Scientist: The target is the HTH-type transcriptional regulator RutR from Roseobacteraceae.

Target sequence: MSTKPDPAERYLDLATTRFSELGFHGVSLALVAKDAGVTKQAVLHYFRSKERLYAEVLNRLAVRLLAEIDATAAPTPAQRLIAYFSAYATGAVANPEDARLVVRALLDSDAQARSWPLKPYLDTLTDLALQTPRWQSASREEALAGLYQLIGAIQYFAISAPTLSGMYGKTSFDEVQGALTDDFRKLIQGFAIP

Starting minibinder: SAGEREAARIARLADRYQEIVDRLRSQETKPEWLKLMIQRLRVKFLVKEAERNGDYSAEAMEEIRELFRELVRLVREFLRAHARARRRRAA

All structures and outcomes here are predictions from a model, with no experimental test behind them.

What does Leu41→Asn + Lys48→Ala do to the binder?

Colleague: That mutant comes out ahead in the prediction and becomes the current lead. Both swaps are in helix 2. Like leucine, Asn41 rests against target Pro117, but its amide adds a hydrogen bond to target Asn59. The binder's Trp33 and Met37 also reach target Leu66, and Trp33 meets target Pro120. Position 48 has no stable contact either way, so Asn41 is the likelier contributor, though the pair cannot be separated.

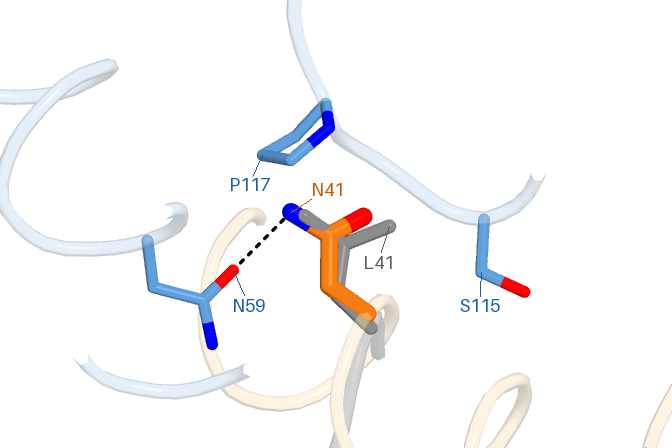
Leu41→Asn, with the old side chain gray, the new one orange, and target Asn59, Ser115 and Pro117 blue. In every panel, a dashed line is a polar contact in that particular model; the text follows the consensus of the predictions, so the two can differ.

Scientist: What about Glu63→Trp, in helix 3?

Colleague: Predicted affinity falls sharply. Glu63 forms salt bridges with target Arg48 and Arg52, whereas the mutant cannot be placed reliably on the target. A bulky, neutral ring probably suits that positive patch poorly.

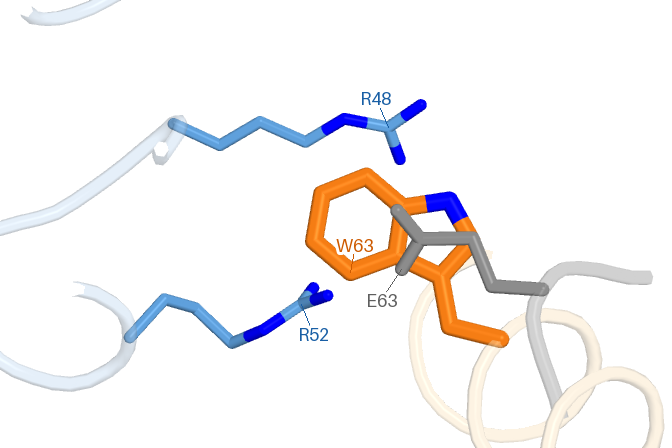
Glu63→Trp beside target Arg48 and Arg52.

Scientist: And Leu34→Gly + Glu49→Asp?

Colleague: It is far less likely to bind, by the model. In the current lead, Leu34 grazes target Leu66 and Glu49 pairs with target Arg52; the mutant has no dependable binding arrangement. Glycine may loosen helix 2 and aspartate has less reach, so either could be responsible.

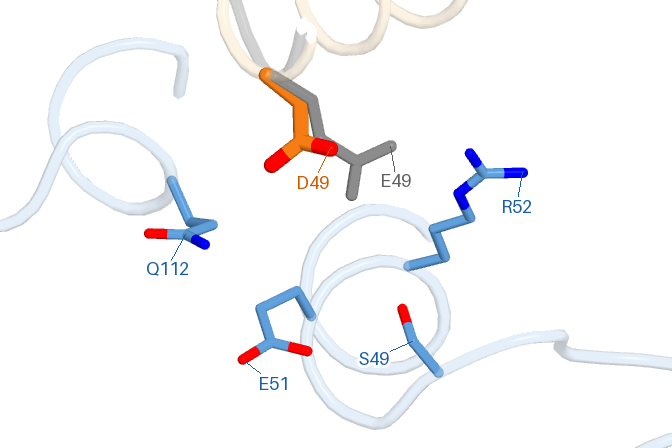
Glu49→Asp, with the mutant laid onto the earlier design's pose, near target Ser49, Glu51, Arg52 and Gln112.

Scientist: How does Glu63→Tyr fare?

Colleague: It is a poorer predicted binder. Tyrosine lies against target Arg48 and hydrogen bonds to target Arg52, but replaces neither salt bridge. Binder Glu49 loses its bridge too, and like charges approach each other across the interface. Position 63 seems to need its negative charge.

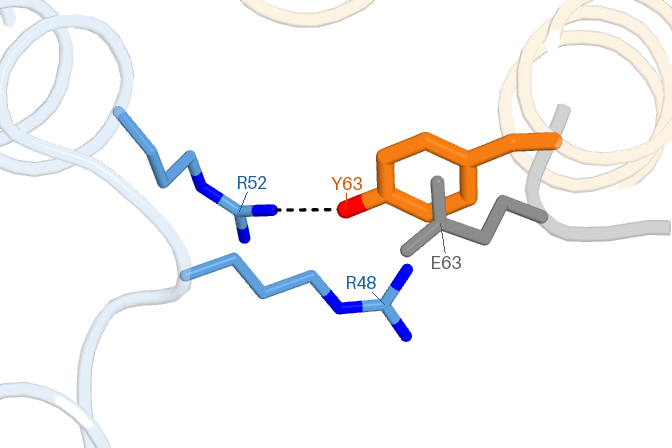
Glu63→Tyr beside target Arg48 and Arg52.

Scientist: What happens with Asp22→Leu, in helix 1?

Colleague: Predicted affinity rises substantially, making this the current lead. Aspartate has no lasting contact, while leucine settles against target Pro120, plausibly a good match of nonpolar surfaces. The binder also shifts: its Arg25 replaces its Lys30 as the salt-bridge partner of target Asp70, its Trp33 trades target Pro120 for Ala67, and its Met37 leaves target Leu66.

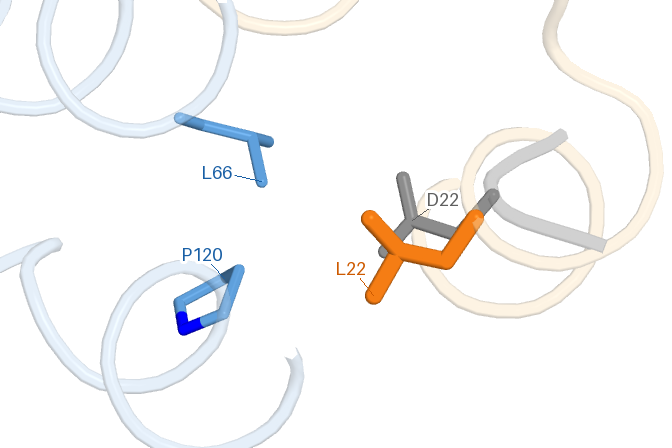
Asp22→Leu, with the old binder laid onto the new pose, near target Leu66 and Pro120.

Scientist: And Gln27→Arg + Met37→Leu?

Colleague: The pair is inferior by the score. Loop residue Gln27 only brushes target Asp70 and Ala71, and arginine adds a hydrogen bond to the Asp70 backbone. But Met37 sits against target Val63 and Pro120, whereas leucine merely skims target Asn59, Val63 and Leu66. Lost packing may outweigh the new bond, though neither swap is isolated.

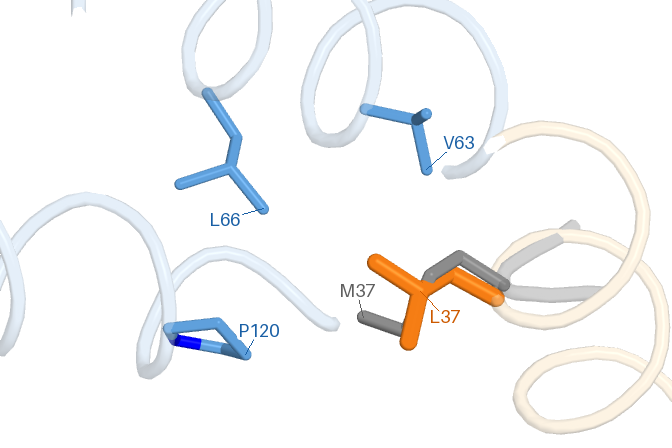
Met37→Leu near target Val63, Leu66 and Pro120.

Scientist: What does Glu51→Val do?

Colleague: The prediction is about level, so the current lead stays. This helix 2 glutamate scarcely reaches target Arg114, and valine makes no persistent contact, suggesting a peripheral position.

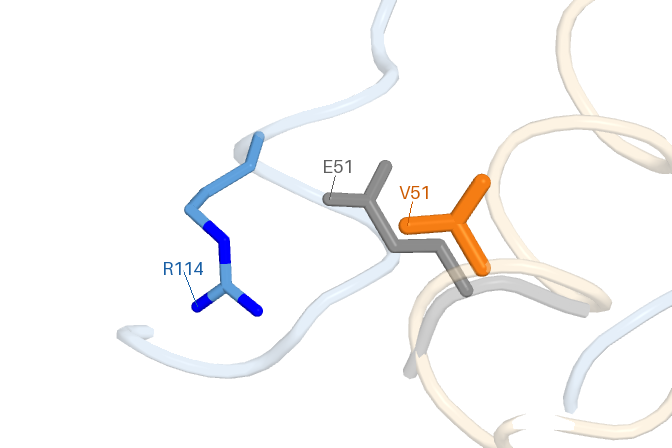
Binder Glu51→Val near target Arg114.

Scientist: How about Ile38→Ser?

Colleague: Predicted affinity hardly moves, and the swap is not kept. Isoleucine, in helix 2, nestles against target Asn59, Arg60 and Val63. Serine gives up that packing but retains the backbone hydrogen bond to Asn59, so the bulk appears dispensable.

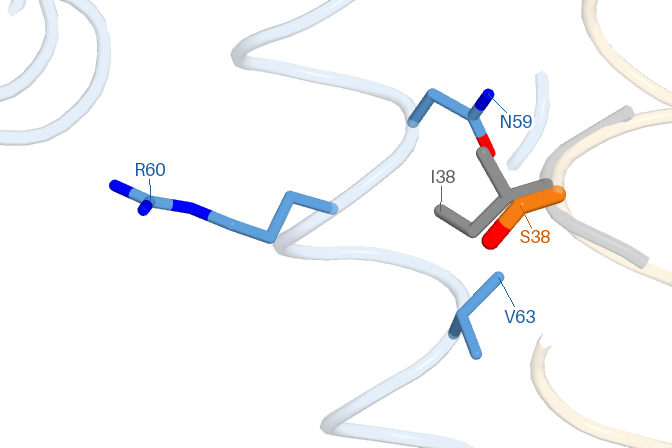
Ile38→Ser beside target Asn59, Arg60 and Val63.

Scientist: And Asn41→Ile?

Colleague: That comes out far behind in the prediction. Isoleucine still touches target Asn59 and Pro117, but its side chain cannot hydrogen bond to Asn59. Binder Phe45 also loses contact with target Ser115. Taken with the starting leucine, this suggests that position 41 needs a polar group as well as packing.

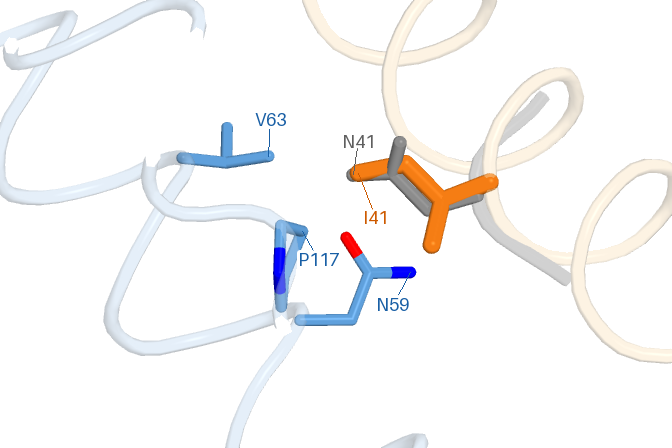
Asn41→Ile among target Asn59, Val63 and Pro117.

Scientist: What about Glu51→Ile?

Colleague: It roughly ties with the current lead by the score. Like valine, isoleucine drops the faint contact with target Arg114 at no apparent cost.

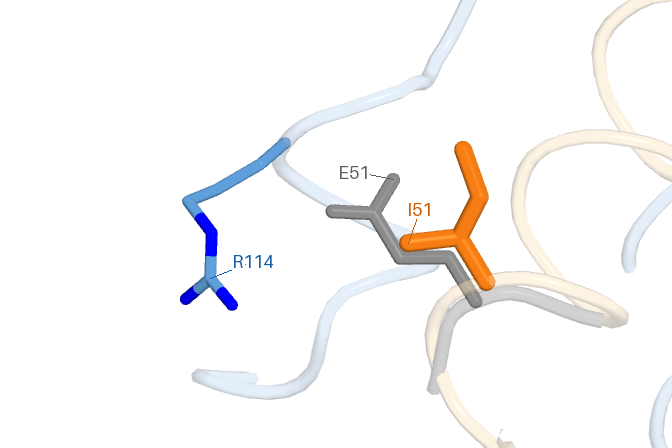
Binder Glu51→Ile near target Arg114.

Scientist: And Arg52→Lys, on the binder's helix 2?

Colleague: It is about as likely to bind, by the model, so arginine stays. Arginine grazes target Ser115, while lysine forms a salt bridge with target Asp110 and leans on Ala111. The contacts don't explain why this brings no gain.

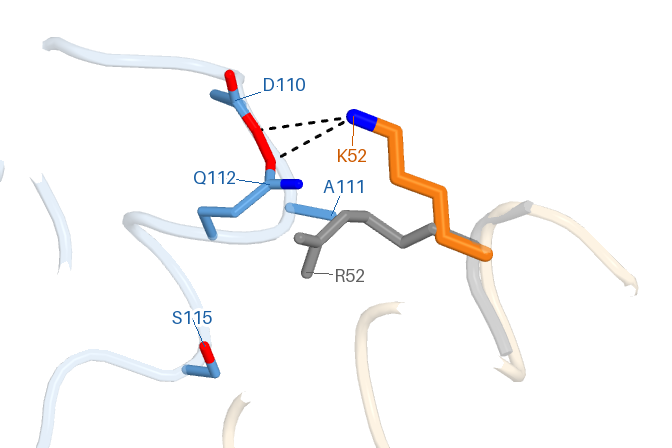
Binder Arg52→Lys near target Asp110, Ala111, Gln112 and Ser115.

Scientist: How does Gln18→Glu + Lys44→Arg compare?

Colleague: Predicted affinity is essentially unchanged, and neither swap is carried forward. Position 18, in helix 1, meets target Pro120 with either of these similarly shaped side chains. Position 44, in helix 2, has no stable contact before or after.

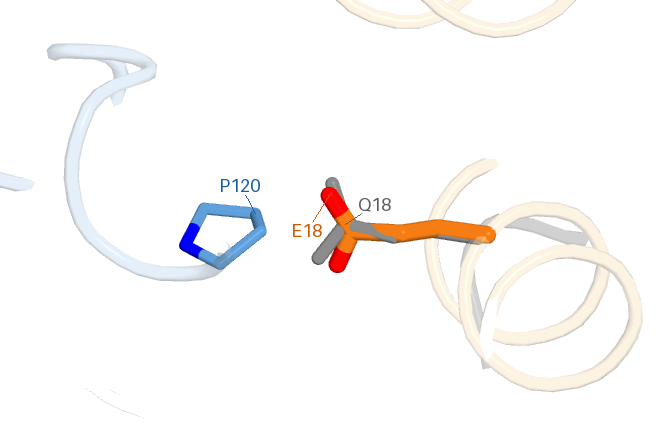
Gln18→Glu beside target Pro120.

Scientist: What does Glu49→Asp do alone?

Colleague: It comes out about even in the prediction, and glutamate stays. The shorter side chain loses the salt bridge to target Arg52, and binder Phe45 and Leu46 part from that arginine too. This tolerance points toward Gly34 as the trouble in the earlier pair, although that mutant comes from a different lead.

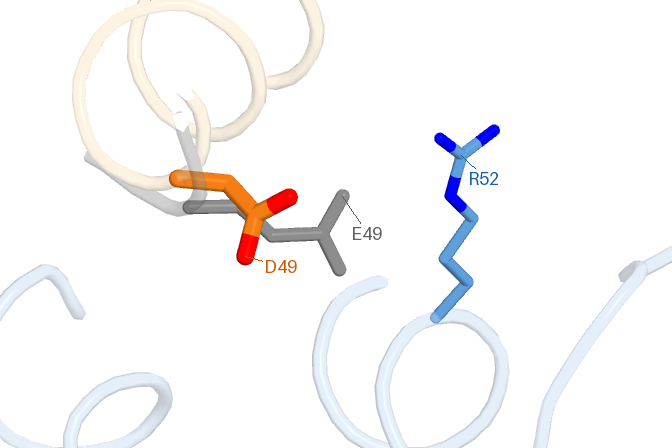
Glu49→Asp beside target Arg52.

Scientist: And Trp33→Tyr + Glu49→Asp?

Colleague: Predicted affinity falls. Trp33, in helix 2, covers target Leu66 and Ala67, whereas tyrosine touches and hydrogen bonds to target Asp70. Asp49 again lacks the salt bridge. Since that swap alone is neutral, tyrosine is implicated, by itself or in combination, perhaps because it abandons the nonpolar patch.

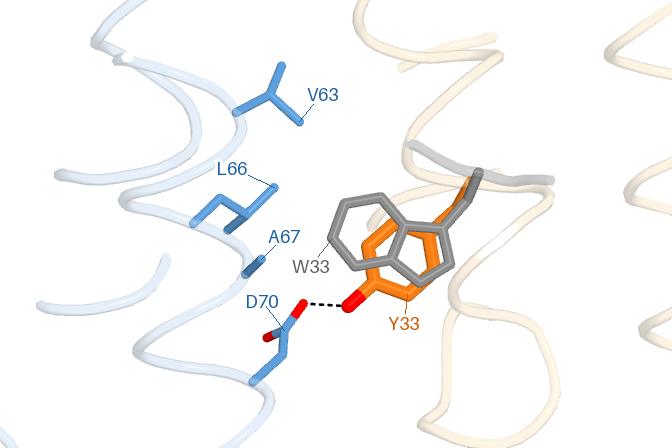
Trp33→Tyr near target Val63, Leu66, Ala67 and Asp70.

Scientist: What about Arg25→Leu, in the loop?

Colleague: That is a much poorer predicted binder. Arginine lies against target Asp70 and pairs with its charge; leucine finds no steady partner. The binder shifts, its Lys30 takes over the bridge, and its Leu22 leaves target Pro120. Arg25 probably helps hold the orientation that lets Leu22 pack.

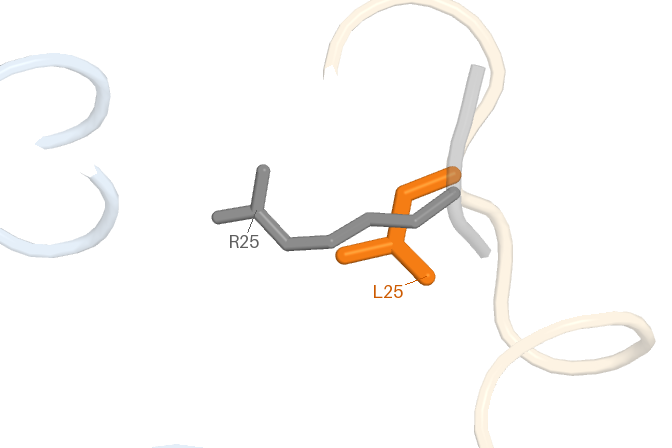
Arg25→Leu, with the old binder laid onto the new pose and no target residue close enough to draw.

Scientist: How does Leu34→Glu fare?

Colleague: It is superior by the score and becomes the current lead. Both side chains rest on target Val63, and binder Met37 loses its contact there. Glutamate gains no salt bridge, so the contacts leave the improvement unexplained.

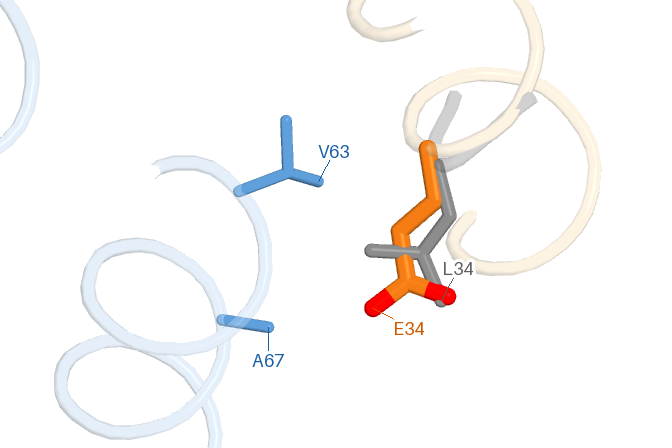
Leu34→Glu beside target Val63 and Ala67.

Scientist: And Arg25→Asn?

Colleague: Predicted affinity falls steeply. In the current lead, Arg25 lies along target Leu66 and Asp70, forms a salt bridge with Asp70 and hydrogen bonds to target Thr124. Asparagine manages only a hydrogen bond to Asp70, and binder Leu22 again leaves target Pro120. Both length and charge seem to matter.

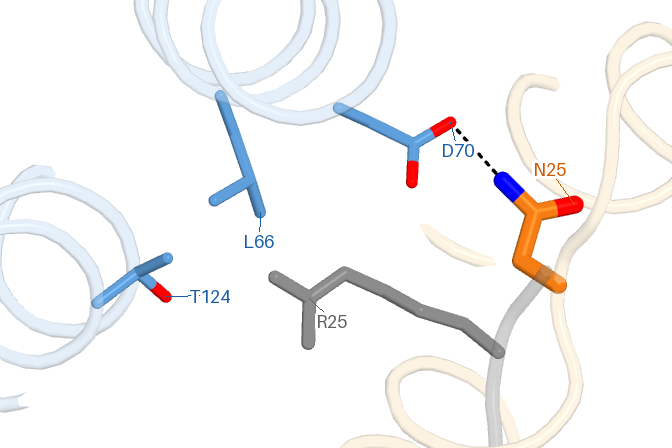
Arg25→Asn near target Leu66, Asp70 and Thr124.

Scientist: Which design is best overall?

Colleague: The one carrying Asp22→Leu + Leu34→Glu + Leu41→Asn + Lys48→Ala. It is a far better predicted binder than the start, with a confidently modelled interface.

Final sequence: SAGEREAARIARLADRYQEIVLRLRSQETKPEWEKLMIQRNRVKFLVAEAERNGDYSAEAMEEIRELFRELVRLVREFLRAHARARRRRAA

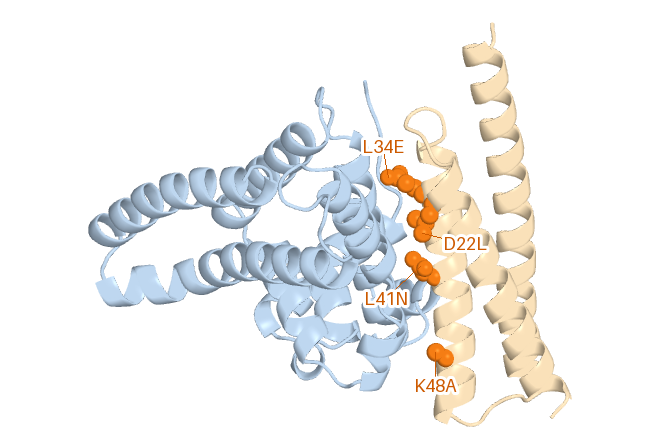
The final complex, with the target pale blue, the binder pale orange, and side chains that differ from the start as orange spheres.

Scientist: So what does this target want from a binder?

Colleague: The predictions favor a nonpolar side chain at binder position 22 against target Pro120, a long, positive arginine at 25 for target Asp70, a hydrogen-bonding asparagine at 41 for target Asn59, and an acid at 63 for target Arg48 and Arg52. They also prefer tryptophan at 33 over target Leu66 and Ala67, and glutamate at 34, for unclear reasons. Binder Arg42 pairs with target Glu56, and binder Phe45 and Leu46 lie against target Arg52, though no mutant replaces them. Binder positions 18, 38, 44, 49, 51 and 52 tolerate the swaps tried.

The predictions argue against aromatics at 63, shorter neutral residues at 25 and a purely nonpolar side chain at 41. Tyrosine at 33, glycine at 34 and leucine at 37 are also suspect, though that evidence comes only from paired swaps.